# Antibody Fv replacements against a cupin type-2 domain-containing protein

Target, a cupin type-2 domain-containing protein from Actinomycetes: MEDQVWQPLVTVEGLPLTGGEGRFRLLETAESGLAYLIHYPAGVASPTHAHDHDSIVYVLSGRIRGTVDGVEAELEPGASILHPRGVDHHVEALTDSMWVEFKSPLPRRPPIA

Starting Fv: VH: QVQLVQSGAEVKKPGSSVKVSCKASGGTFNHLPVSWVRQAPGQGLEYLGWIFPNNGITKYNEKFKGRVTITADKSTSTAYMELSSLRSEDTAVYYCARGGSGSGGKPARLAYWGQGTMVTVSS VL: DVVMTQSPLSLPVTLGQPASISCRSSQSLVQNNGKNYLYWFQQRPGQSPRRLIYKASNRDSGVPDRFSGSGSGTDFTLKISRVEAEDVGVYYCMQGIQSLRTFGQGTKLEIK

Structure prediction before any mutation:
């Protein structure tokens, strides 16, 4: 499973993370979409943002809090949530957290930096 | 496209309960919150609360705390609002509303509204 | 709680003339993404509310371009450049910064 280089994750949609930096790793790319492995240390959060692709979050470890359309949800390992295209969402790591993020359709440019 | 169809009008006595349904079609039900809003005759809009069908989490306006219960049935794509201990001032049209996604051209909060359910409380 | 205050509450307008409705919030509606979480709704007599504007200035699909929204922070405006007979109804602003939404009192637009 672990075979790719981690990259720093400092912005989402051009806006900086708060509470520190994350990191990400590309897992797979297909014609219809891609998957990232995302890691946030405890206290790291994205700003509220939206994009023109769907994202599916599947939590591997830790605990995250996020919003979807201004409504808060907490996710533990094994939980999943859809961030529909065009819908505001954000993620905050309550503890050191790791999750898979599947994105579809294939983003035309990297949504994270 | 998202459509929200509500149950029919109700006439209730004070002290009883009412449960209004809101069936969604034309989109994914689980992934966006469903809100409930009411409007007393000749009055403005008043927000009751919401449910996120994905995980069943709810939040209620403090004015109605203890009297309102919002639930969802993912298998039928239906949200419900139950108001107990009814009073004459609960007479209103009750609406459900839902956010949209960008694919429908109407993103975000309360993009789609049900037709409303008149609830009349009289002795 | 975020309190939303509209003015005027009653707005008689001559057909073809402009109309302007003000909405003020008790707290800033700006998120850390720079966006304003303010929404405008129209309710025609006997109908469900219909959203017109999302995030302060974005018109929904199918809303005539004579409607425009502006403002930021705590002060917002809905403008109708040329009022038509079909615009009669009550207009509400709503904040979307908190998960429990709140509405303004409504502005009743009438043709005089």

Binder residues are marked VH or VL, unmarked residues belong to the target, and numbering is sequential along each chain. All structures and outcomes were predicted, and none was tested experimentally.

The site had a largely hydrophobic strand surface, including V68, V71, A73, I81 and L82, which faced CDR-H1 and CDR-H2. Target loops presented the acidic D69 and D88 to CDR-H3 and VL, and P47 and T48 to CDR-L1.

## VH F52V

VH F52 lay against V68, V71, A73 and I81. Valine was predicted to weaken binding. The mutant could not be placed reliably, but the shorter side chain probably could not span this hydrophobic patch.

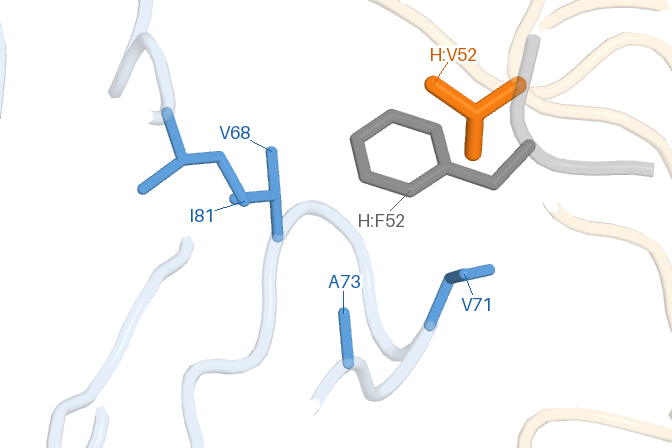
VH F52V near V68, V71, A73 and I81, with the old side chain gray, the new one orange and target residues blue. These views use one predicted model apiece and draw its polar contacts as dashes; the description keeps to bonds found in a majority of the models.

## VH H31N+G99N

VH H31 rested on L82, while VH G99 in CDR-H3 grazed D69. This mutant was predicted to bind far worse, and its pose was uncertain. Lost packing or crowding near D69 might have been responsible, but the replacements were not separated.

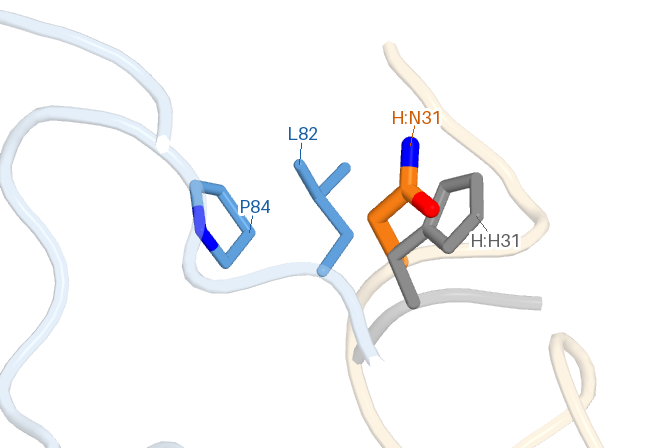
VH H31N beside L82 and P84.

## VH W50L

VH W50 in CDR-H2 contacted V71. Leucine left predicted binding about unchanged and was not kept. It still reached V71, although VH L32 lost contact with D69, so a smaller hydrophobic group seemed sufficient.

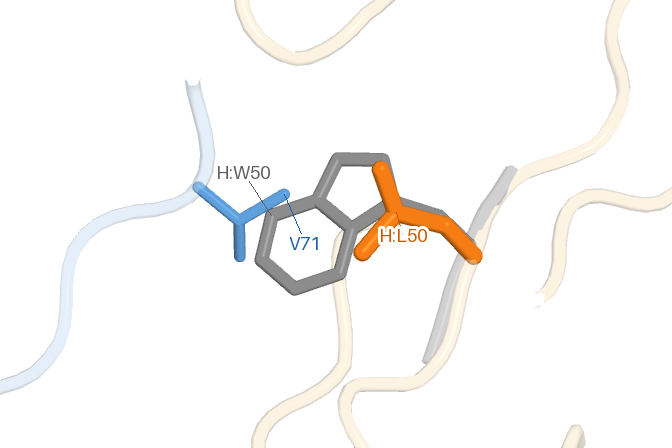
VH W50L beside V71.

## VL Y37N+K55N

Both residues held D88, VL Y37 by packing and a hydrogen bond, VL K55 by a salt bridge. The mutant was far inferior by the score and gave no dependable pose. Short, neutral asparagines probably could not replace these partners of the carboxylate.

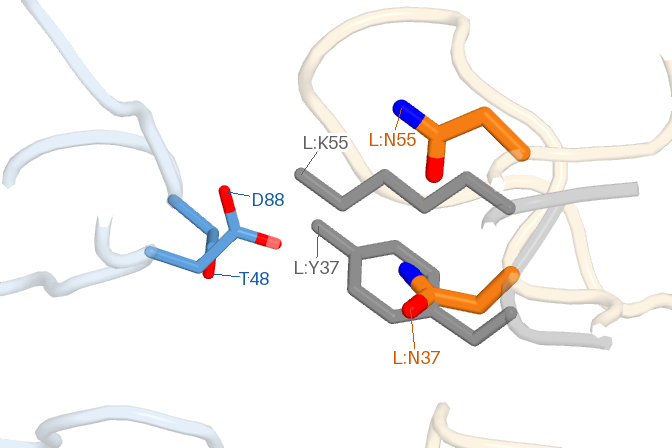
VL Y37N+K55N near T48 and D88.

## VH L32N + VL N32L

VH L32 lay against D69 and V87, while VL N32 touched P47 and hydrogen-bonded to the T48 backbone. The pair was predicted to weaken binding greatly. No reliable pose emerged, so the loss of hydrophobic contact, the hydrogen bond or both could only be suspected.

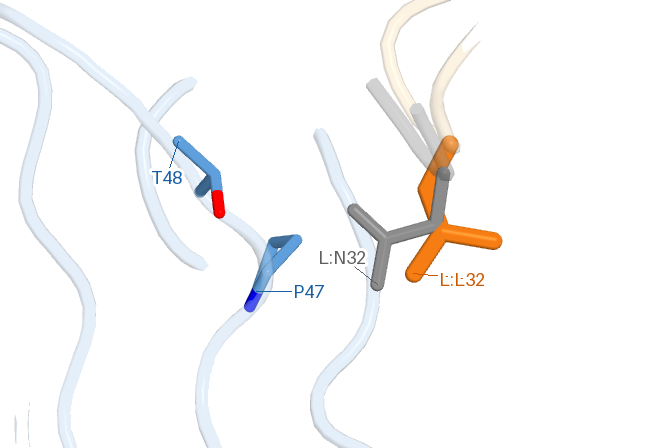
VL N32L near P47 and T48, with the mutant overlaid on the earlier design's pose.

## VL N33K

VL N33 in CDR-L1 hydrogen-bonded to the T48 backbone. With lysine, the Fv was predicted to bind far worse, and the start remained the best design so far. The new contacts were uncertain, but a long, charged side chain may have fitted poorly where a compact amide had met the backbone.

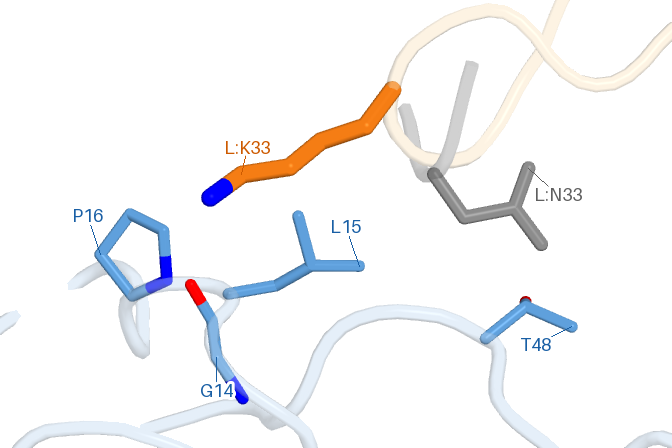
VL N33K overlaid on the earlier design's pose, near G14, L15, P16 and T48.

## VH I57R

VH I57 in CDR-H2 only brushed E72. The mutant was predicted to bind better and became the best design so far. Arginine also made only marginal contact, so packing did not explain the gain, though attraction to the acidic E72 might have contributed.

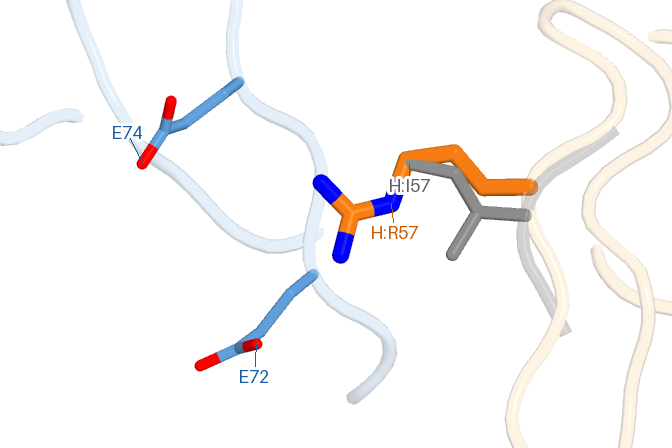
VH I57R near E72 and E74.

## VH A108G

VH A108 in CDR-H3 lightly touched D69. Glycine was superior by the score and was carried forward with VH I57R. The contact stayed faint and offered no explanation. Glycine may have eased the loop's conformation beside VH R109, which formed salt bridges with D69 and D88.

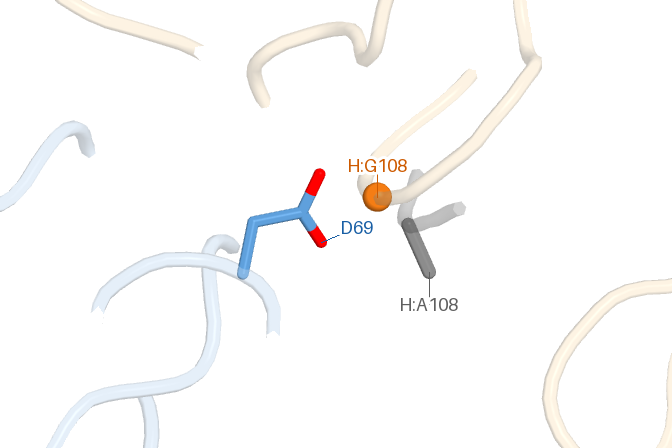
VH A108G beside D69.

## VH P107S

VH P107 in CDR-H3 sat against G86. Predicted binding was about the same with serine, and proline stayed. Serine scarcely reached G86, suggesting that this packing contributed little.

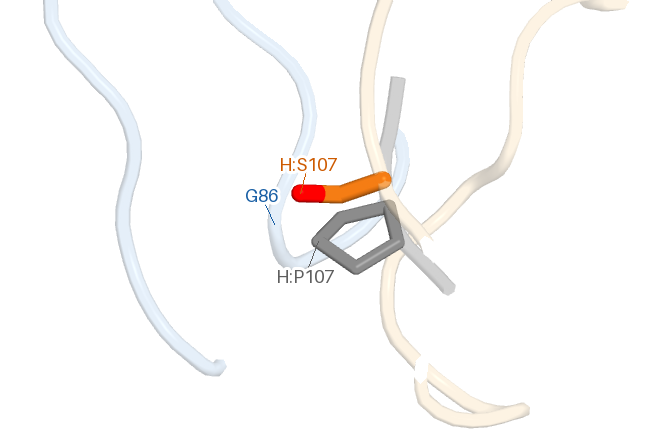
VH P107S beside G86.

## VH T28L+N55T

VH T28 in CDR-H1 had no persistent target contact, and VH N55 in CDR-H2 skimmed E72 and A73. Together the replacements were predicted to strengthen binding, and both joined the best design so far. VH L28 grazed L82, VH T55 brushed A73 and E74, and VH R57 now packed against E72. A closer fit at the rim may have helped, but neither replacement could be credited alone.

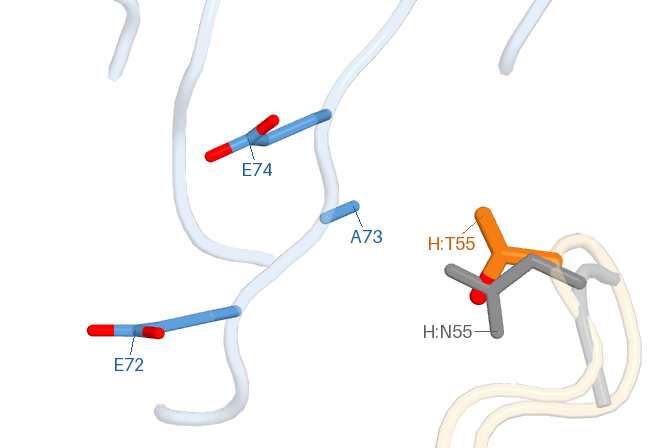
VH N55T near E72, A73 and E74.

## VL N32L

In the best design so far, VL N32 touched P47 without its earlier hydrogen bond to T48. The mutant was roughly equal by the score and was not adopted. Leucine made no lasting contact, and VL Q31 lost its packing against T48. This tolerance pointed to VH L32N as the costly half of the earlier pair, although the surrounding design had since changed.

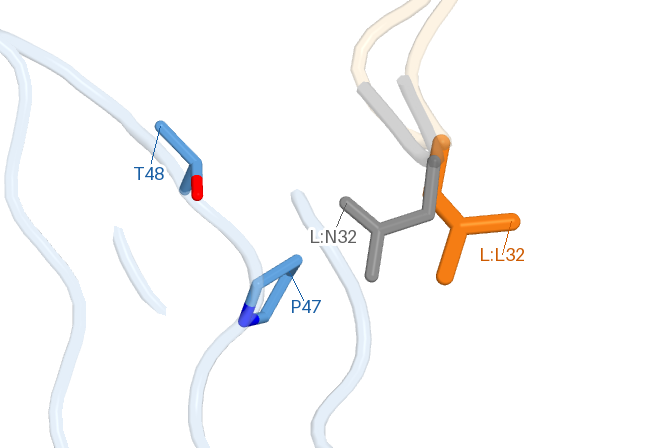
VL N32L beside P47 and T48.

## VH V34I + VL Q31D

VH V34 made no consistent target contact, whereas VL Q31 packed against T48 and hydrogen-bonded to it. Predicted binding hardly moved, and neither replacement was kept. VH I34 stayed out of contact, and VL D31 retained only the hydrogen bond. New hydrogen bonds from VL N32 to the T48 backbone and VL R101 to the G70 backbone may have offset the lost packing.

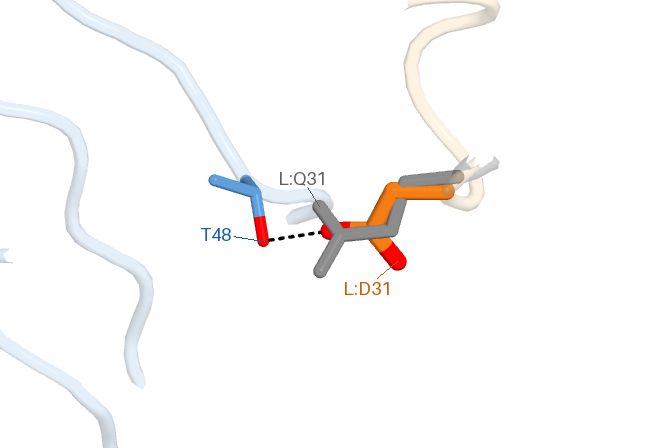
VL Q31D beside T48.

## VH G99R

VH G99 made only glancing contact with D69. Arginine was predicted to weaken binding greatly. It packed against D69 and V87, formed a salt bridge with D69 and hydrogen-bonded to the G86 backbone, and further contacts appeared elsewhere. However, hydrogen bonds involving backbone atoms were lost between VH G102 and R85, VH R109 and D69, and VH N54 and S80. The added bulk probably disturbed the seating of the loops, a cost that attractive new contacts did not repay.

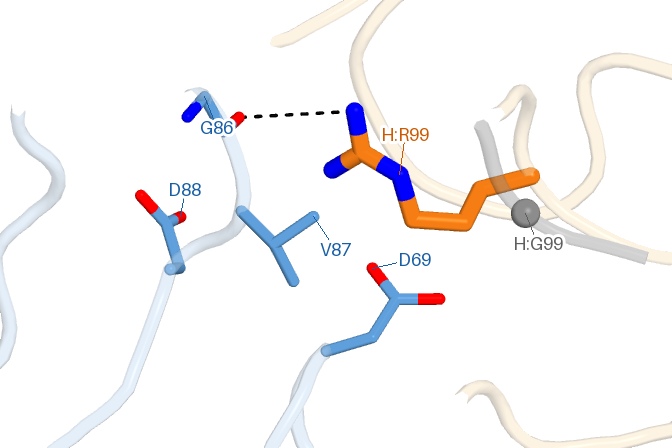
VH G99R among D69, G86, V87 and D88.

## VH F52Q

VH F52 still covered V68, V71, A73 and I81. The glutamine mutant was far inferior by the score. Glutamine reached only V71, and the contacts of VH N54 with S80, VH R57 with E72 and VL S99 with V71 disappeared. As with valine, removing the broad aromatic surface probably left the patch poorly covered.

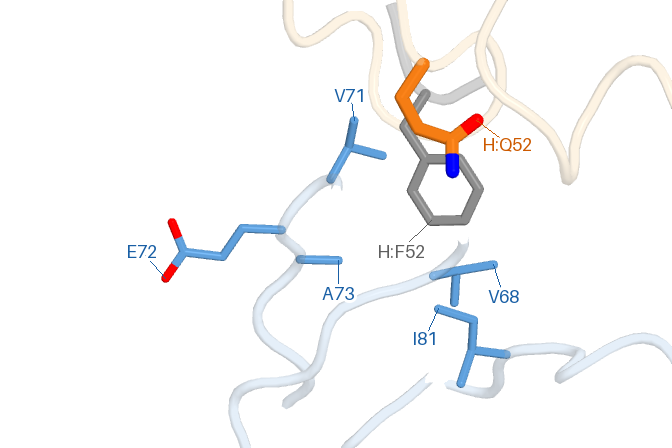
VH F52Q near V68, V71, E72, A73 and I81.

## The final design: VH T28L+N55T+I57R+A108G

The best design overall, with VL unchanged, was predicted to bind far better than the start.

Final Fv: VH: QVQLVQSGAEVKKPGSSVKVSCKASGGLFNHLPVSWVRQAPGQGLEYLGWIFPNTGRTKYNEKFKGRVTITADKSTSTAYMELSSLRSEDTAVYYCARGGSGSGGKPGRLAYWGQGTMVTVSS VL: DVVMTQSPLSLPVTLGQPASISCRSSQSLVQNNGKNYLYWFQQRPGQSPRRLIYKASNRDSGVPDRFSGSGSGTDFTLKISRVEAEDVGVYYCMQGIQSLRTFGQGTKLEIK

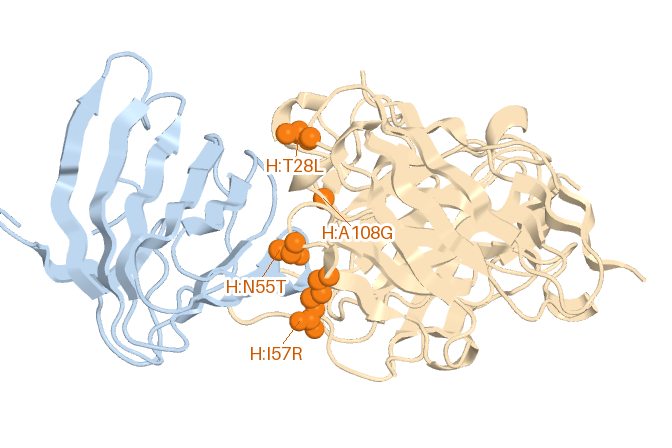
The final complex, with the target pale blue, the binder pale orange and side chains that differ from the start as orange spheres.

## What this target wanted from a binder

The predictions favored a large aromatic side chain at VH 52 over the hydrophobic strands, supported by nonpolar packing from VH L32, VH P33 and either tryptophan or leucine at VH 50. The target's loops were met by charged and polar partners: VH R109 for D69 and D88, VL Y37 and VL K55 for D88, and the short amide of VL N33 for the T48 backbone.

Around this core, they favored arginine at VH 57 near E72, glycine at VH 108, and VH L28 together with VH T55. VH 107, VL 31 and VL 32 tolerated the replacements tried in the later designs. The predictions argued against a small or polar residue at VH 52, lysine at VL 33, removing the VL partners of D88 together, and bulk in place of glycine at VH 99, even when it brought a salt bridge.